# A nanobody against the helical face of a DprA winged helix domain

The surface covered by this nanobody was a largely hydrophobic helical face, together with the neighbouring N-terminal loop, of a DprA winged helix domain-containing protein from Arsenicicoccus. All structures and outcomes here were predictions, with no measured affinities behind them.

Target sequence: MTASQPASWLGRDLPVLRAVEQLDLTEESTHDLTRVVERCGLPPADVSEALEVLQTLSALRLEQVGGQAPRVGRVTAIGSAMLAIQAESDLAS

Starting nanobody: QLQLVESGGGLVQAGGSMRLSCAASRNIDVHIPGWHRQAPGKQRELVAKIIIFLTGYADSVKGRFTISRDNTKNTVYLQMNSLKVEDTAVYYCAAENLELGLVYWGQGTQVTVSS

Computed backbone of the complex, before any changes:
């Protein structure tokens, strides 16, 4: 039995993962949630749900900083590989 | 100590189909499974890989080959359809841990496509 693509992948989770990858290019460490929301243009609740899915997929991690809203970790090697495969699929279509 | 064992190779006529299996000795959820092949006199090349639900294929096999996995059996499959003589090669199962930079390889299984 294989994992299936979440129904939320194309419209919610993938855009959020791409936004974090873009922020990784300009920021040296973890990211504020508000920066991710601004970058991808989705409702904050959708971004939060997407981040939970992405952490479950090991594409990124959420980091708790003492009583504050979680910070968004950088895209992992797994997340980068997922983005690369998705980009190849997009080009082939 | 991850070990990969390929099976399912052999001789098949052009136009035929064959399914390769790769059994892993333990859970590979955190690895990126894939199939590579090496034809005589050529470099080993990536054929297919699967990351969770995303699949990628070499252009030469796209539309003909399908990679899949069965997490309950720690097994990865390569379904090969519309086989061509050019697909003749030793096929290797691989599992890559990108964070550690380690790639685990099977011993390979021969696929021979005759005209």
């Amino acid at each position: 039995m294989t994992a299936s693509q979440p129904a939320s992948w194309l419209g919610r989770d993938l855009p959020v993962l791409r936004a974090v990858e873009q922020l990784d290019l300009t920021e040296e460490s973890t990211h504020d949630l508000t920066r991710v929301v601004e970058r991808c243009g989705l409702p904050p609740a959708d971004v939060s749900e997407a981040l939970e899915v992405l952490q479950t997929l090991s594409a990124l991690r959420l980091e708790q900083v003492g009583g504050q809203a979680p910070r968004v970790g950088r895209v992992t090697a797994i997340g980068s590989a997922m983005l690369a495969i998705q980009a190849e699929s997009d080009l082939a279509s | 100590q991850l070990q990969l064992v390929e099976s399912g190779g052999g001789l098949v006529q052009a136009g035929g189909s064959m399914r390769l299996s790769c059994a892993a000795s333990r859970n590979i959820d955190v690895h990126i499974p894939g199939w590579h092949r090496q034809a005589p006199g050529k470099q080993r090349e990536l054929v297919a890989k699967i990351i969770i639900f995303l699949t990628g294929y070499a252009d030469s096999v796209k539309g003909r080959f399908t990679i899949s996995r069965d997490n309950t059996k720690n097994t990865v499959y390569l379904q090969m359809n519309s086989l061509k003589v050019e697909d003749t090669a030793v096929y290797y199962c691989a599992a890559e841990n990108l964070e550690l930079g380690l790639v685990y390889w099977g011993q390979g299984t021969q696929v021979t496509v005759s005209s």

Residues are numbered sequentially along each chain, without an antibody numbering scheme, and mutations always refer to the binder.

At the start, CDR2 supplied most of the contacts. Binder K49, I51, I52 and L54 lay across a patch formed by target L57, I78, A81, M82 and I85, while binder F53 reached the loop around target W9. At the margins, CDR3 residue L98 touched target A77, and framework residues D70 and N71 hydrogen-bonded to the backbone of target M1.

## CDR1 and the CDR2 core

The D29G mutation left the modelled interface essentially unchanged. Neither aspartate nor glycine at this CDR1 position made a lasting contact with the target, so there was probably little to lose. The starting sequence remained the working design.

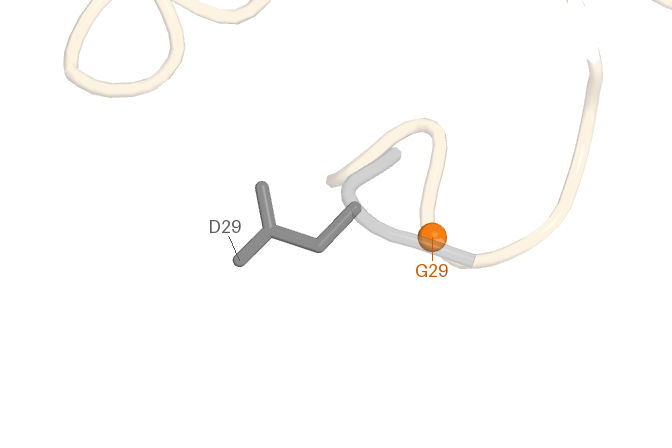
D29G, with no target residue near enough to draw; close-ups show old side chains in gray, new ones in orange and target residues in blue. Each close-up shows one of several predicted models, with close polar atoms joined by dashes; only those that persist from model to model count as bonds in the text.

With K49F+F53E+L54V+G56D, the modelled interface deteriorated sharply, and the design was dropped. Binder F53 had rested against target W9 and its neighbours, L54 against target M82 and I85, and K49 against target I85. Afterwards the nanobody could not be placed reliably. Adding negative charges near a hydrophobic patch was a plausible cause, though no single mutation could be blamed.

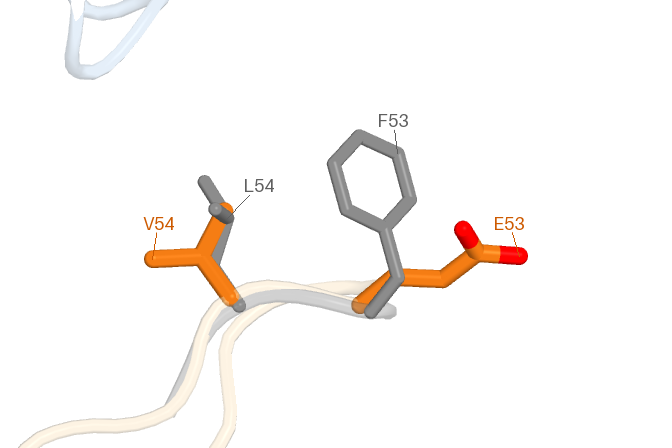
F53E and L54V, with the old binder laid onto the new pose and no target residue near enough to draw.

I51T caused a large deterioration and was rejected. The isoleucine had packed against target I78, A81, M82 and I85, whereas threonine yielded no dependable binding pose. Threonine is also branched, but its smaller size and hydroxyl group probably suited this nonpolar surface poorly.

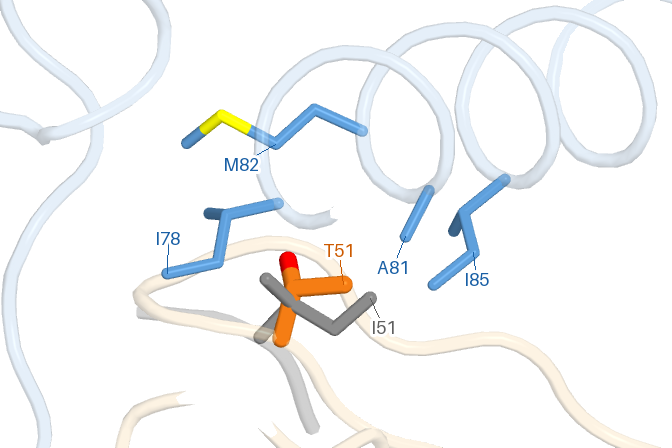
I51T beside target I78, A81, M82 and I85.

Under F53H, the modelled interface deteriorated severely, so phenylalanine stayed. Its ring had bridged target loop residues S4, Q5, P6 and W9 and helical residues L57 and M82. With histidine, the arrangement of the complex became uncertain, suggesting that a smaller, more polar ring could not fill that role.

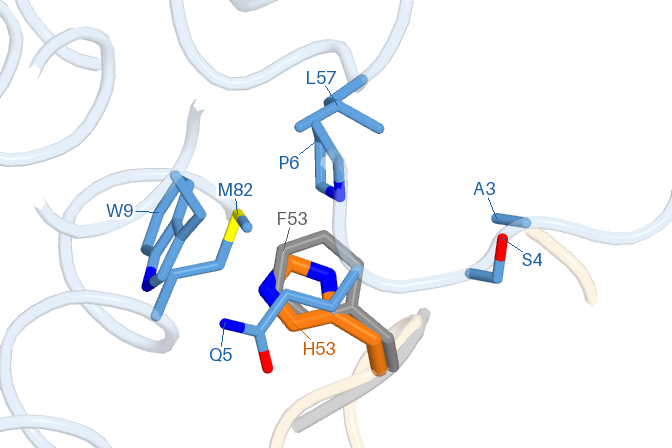
F53H among target A3, S4, Q5, P6, W9, L57 and M82.

## The helical face and its rim

G56Y made no appreciable difference and was not kept. The CDR2 glycine had only grazed target I85, while tyrosine reached target E88. Backbone hydrogen bonds also appeared from binder T55 to target S89 and from binder R69 to target M1. Extra contacts alone did not make a better design.

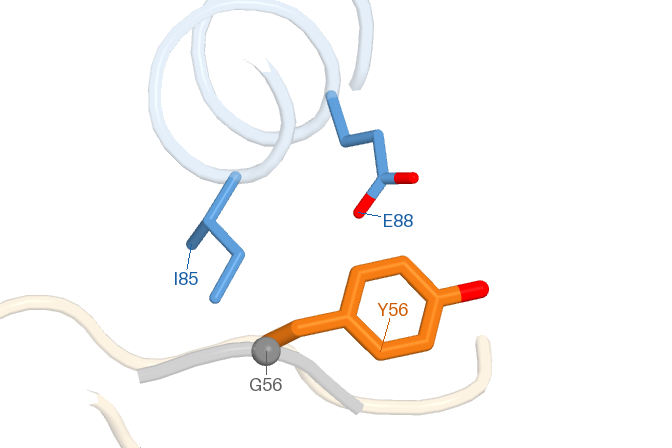
G56Y near target I85 and E88.

V30N improved the modelled interface greatly and entered the working design. Valine at this CDR1 position had no persistent target contact, and asparagine merely brushed target I78. A polar residue may have favored a useful loop conformation, but the contacts did not explain so large a gain.

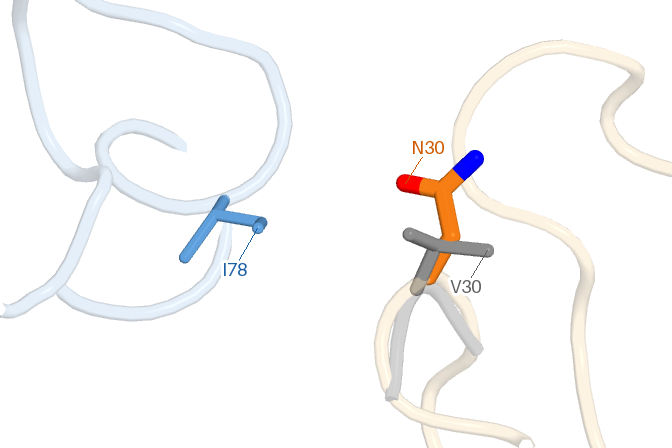
V30N near target I78, with the old binder laid onto the new pose.

With I51L, the modelled interface improved, and leucine was carried forward alongside N30. It still lay against target A81, M82 and I85 but gave up I78. Binder K49 also lost its packing with target I85, as did binder L98 with target A77. Leucine preserves the size and hydrophobicity that threonine lacked, and its different branching may have fitted the helix better.

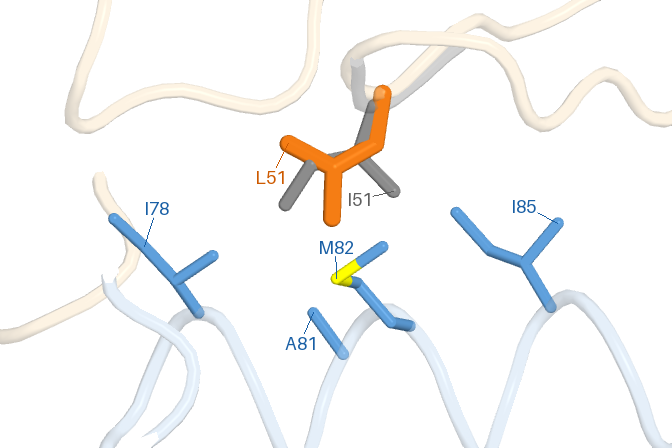
I51L against target I78, A81, M82 and I85.

On this new background, G56Y made the modelled interface deteriorate and was set aside. Tyrosine again reached target E88 where glycine had no stable partner, binder T55 hydrogen-bonded to target S89, and binder L54 met target W9. These gains left the decline unexplained, but the differing outcomes of G56Y suggested that context mattered.

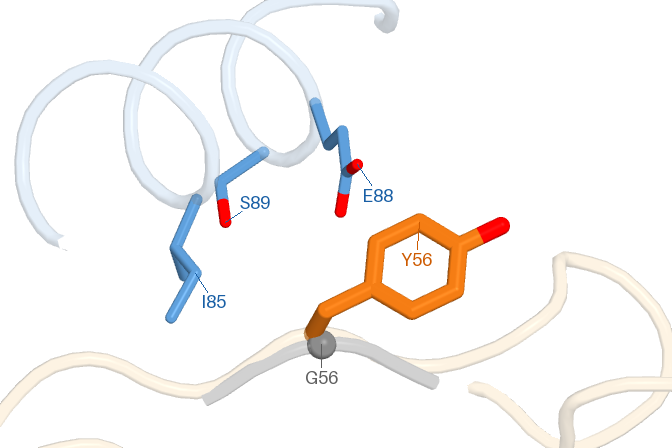
G56Y beside target I85, E88 and S89.

## The patch around target L57 and I78

The modelled interface held level with I52H, which was not adopted. Isoleucine had touched target M82. Histidine kept that contact, leaned on target L57 and hydrogen-bonded to its backbone. The cost of taking a polar ring out of water may have offset the new bond.

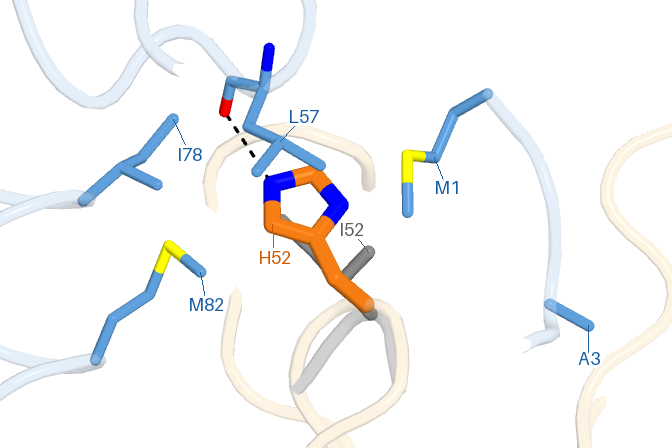
I52H with target M1, A3, L57, I78 and M82.

P33V+I52H+G56Y+L102K improved the modelled interface and became the working design. Binder H52 again added contact with target L57, and Y56 with target E88, while positions 33 and 102 had no steady partners before or after. Elsewhere, binder N30 gained a hydrogen bond to target S58 and packing against target I78, and binder I32 met target I85.

Separately, I52H had been neutral and G56Y harmful on the same background. CDR1 may have settled closer to the target, but the credit belonged to the combination.

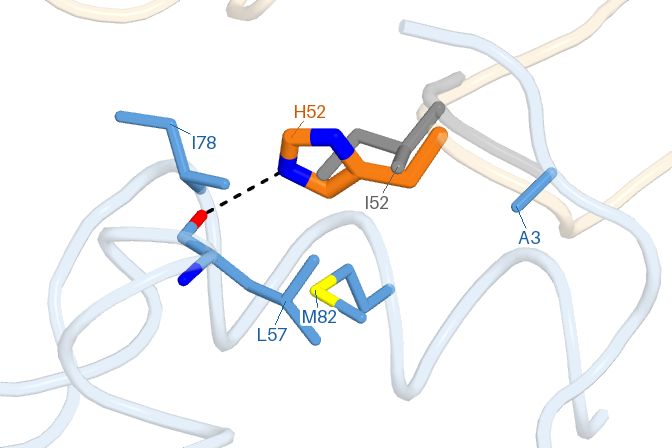
I52H, from the combined design, with target A3, L57, I78 and M82.

D29A+N30T+Y56G+V103T produced no real change, so the working design stood. Binder T30 kept the contact with target I78 but not the bond to S58, and G56 no longer reached target E88. Positions 29 and 103 stayed unengaged. Binder I32 and K62 lost their contacts, while L51 and S68 gained target I78 and T2, respectively. These exchanges may have balanced out.

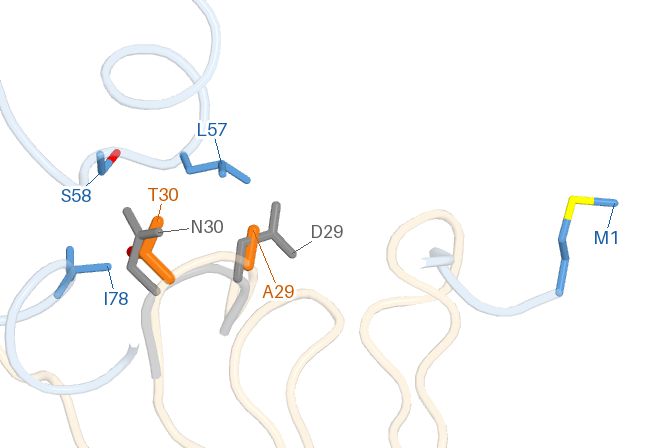
N30T and D29A with target M1, L57, S58 and I78.

After N30I, the modelled interface was much the same, and asparagine was retained. Isoleucine preserved packing against target I78 but lost the hydrogen bond to target S58. That bond therefore seemed dispensable, and polarity alone became an unlikely explanation for the earlier V30N gain.

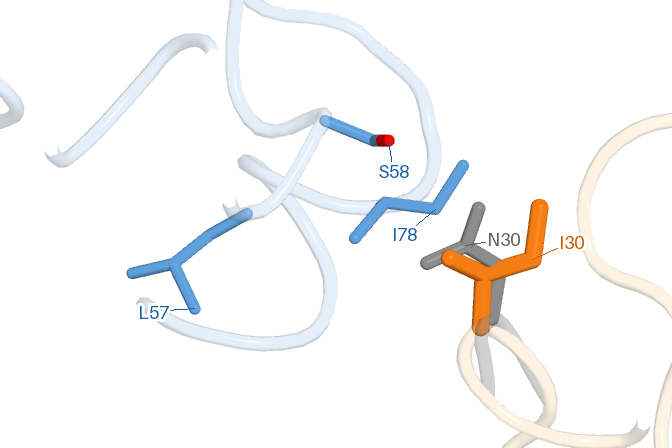
N30I beside target L57, S58 and I78.

E99M, in CDR3, neither improved nor harmed the modelled interface and was left out. Both side chains rested on target I78, and binder D70 picked up a contact with target M1. The packing probably relied on the carbon chain that glutamate and methionine share, with little need for charge.

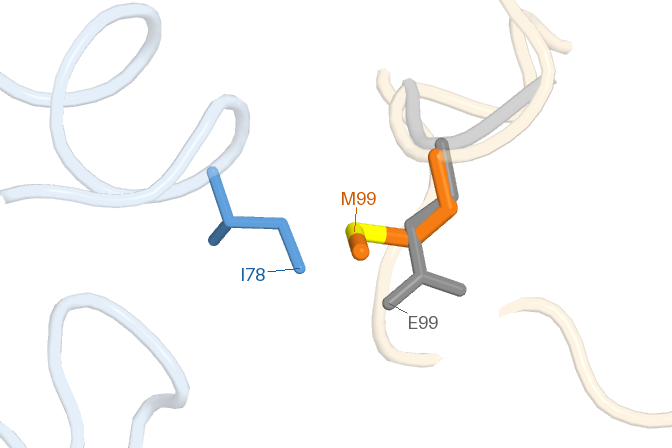
E99M next to target I78.

H52F also came out about even, and histidine stayed. Phenylalanine kept contact with target L57 and M82 and added I78, but could not form the backbone hydrogen bond. Binder N30 lost its bond to target S58, and binder E99 parted from target I78. Broader nonpolar packing apparently made up for these losses.

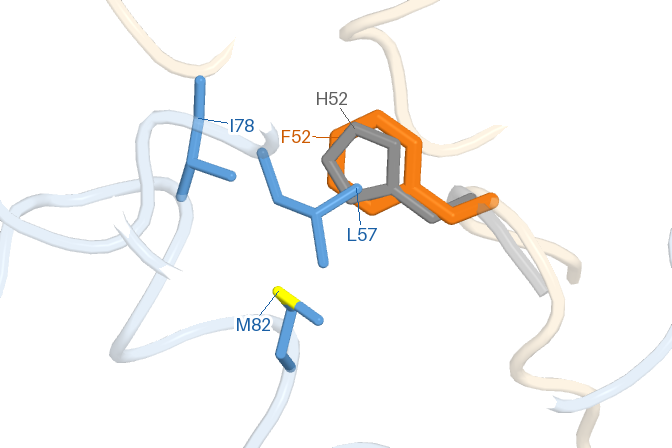
H52F against target L57, I78 and M82.

## The W9 loop and the edges of the site

With F53I, the modelled interface deteriorated, and the mutation was discarded. Phenylalanine had covered target Q5, P6, W9 and L57, whereas isoleucine reached only target S4 and W9. Together with the histidine result, this suggested that the site favored both hydrophobicity and the reach of a broad, flat ring.

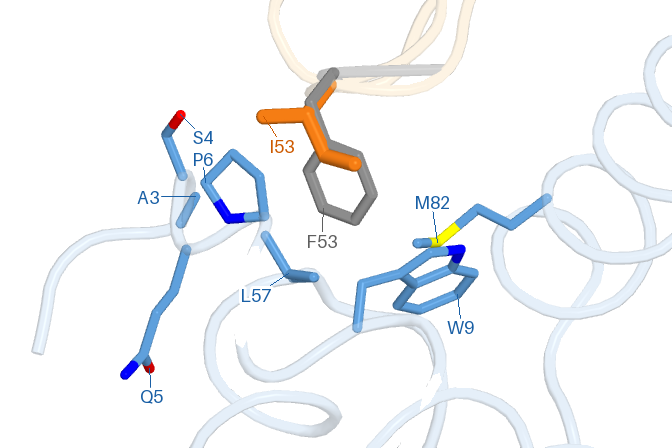
F53I among target A3, S4, Q5, P6, W9, L57 and M82.

D29A+H31M+I32L+Y56G left the modelled interface about where it was and was not carried forward. Binder positions 29 and 31 remained without stable partners, L32 only skimmed target I85, and G56 gave up target E88. Binder L51 regained target I78, while K62 and E99 lost their contacts. Once more, peripheral contacts appeared exchangeable around an intact CDR2 core.

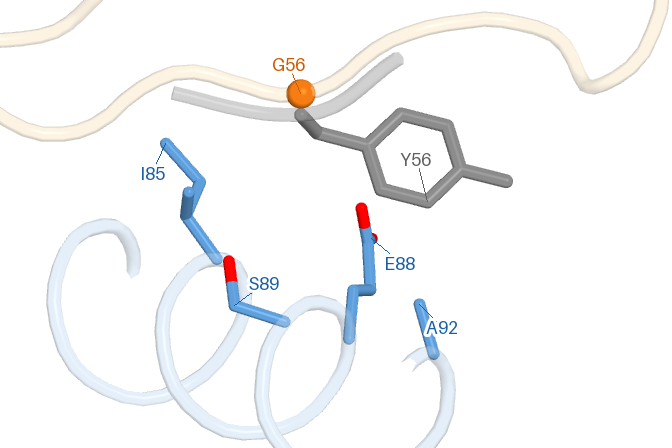
Y56G near target I85, E88, S89 and A92.

N30Y+H52M+Y56R+L98Y brought a steep deterioration and was rejected. Binder Y30 and M52 kept their packing but lost the hydrogen bonds to target S58 and L57. Binder R56 still touched target E88, and Y98 extended from target I78 and A81 to A77. Binder T55 bonded to target S89, while E99 lost target I78. Since H52F had shed the same hydrogen bonds harmlessly, crowding by the tyrosines near target I78 was a possible cause, but no mutation was isolated.

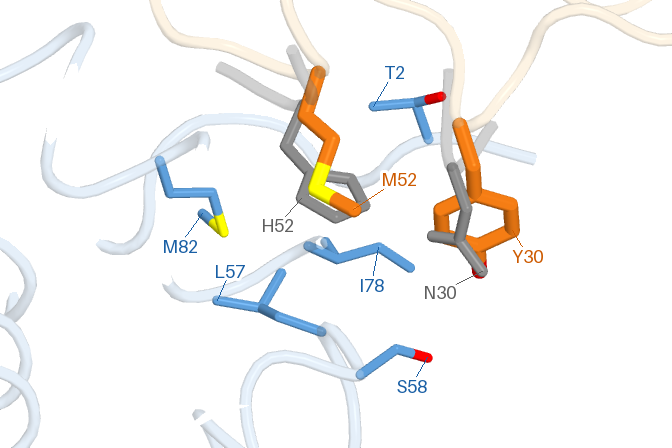
H52M and N30Y with target T2, L57, S58, I78 and M82.

## The whole interface

The best design carried V30N+P33V+I51L+I52H+G56Y+L102K. Its modelled interface was confidently predicted and greatly improved over the start.

Final nanobody: QLQLVESGGGLVQAGGSMRLSCAASRNIDNHIVGWHRQAPGKQRELVAKILHFLTYYADSVKGRFTISRDNTKNTVYLQMNSLKVEDTAVYYCAAENLELGKVYWGQGTQVTVSS

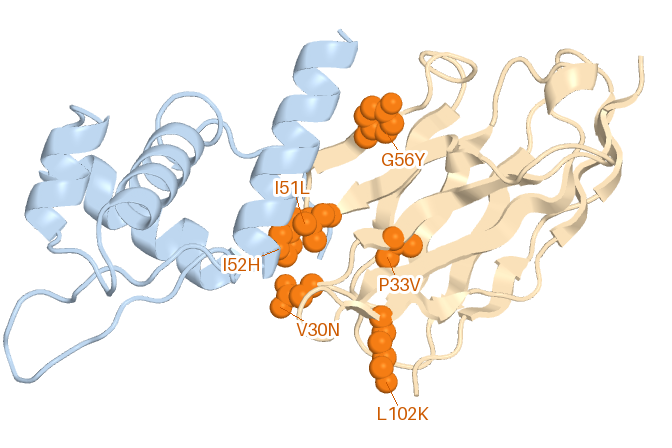
The final complex, with the target in pale blue, the binder in pale orange and side chains that differ from the start as orange spheres.

The predictions favored a hydrophobic CDR2 core. Binder position 51 did best with leucine against target A81, M82 and I85, and position 53 with phenylalanine spanning target P6, W9 and L57. Binder L54 joined this core against target W9, M82 and I85, although it was never varied alone. Position 52 accepted isoleucine, histidine or phenylalanine beside target M82.

Around that core, the models allowed more freedom. At binder position 30, asparagine was strongly preferred to the original valine, although isoleucine later served about as well. Binder L98 and E99 covered target I78, and K49 formed a salt bridge with target E88, while tyrosine at binder position 56 had no demonstrated benefit of its own.

The predictions argued against a small polar residue at binder position 51, against replacing the phenyl ring at 53 and, more tentatively, against adding several acidic residues to CDR2 or several bulky rings around target I78.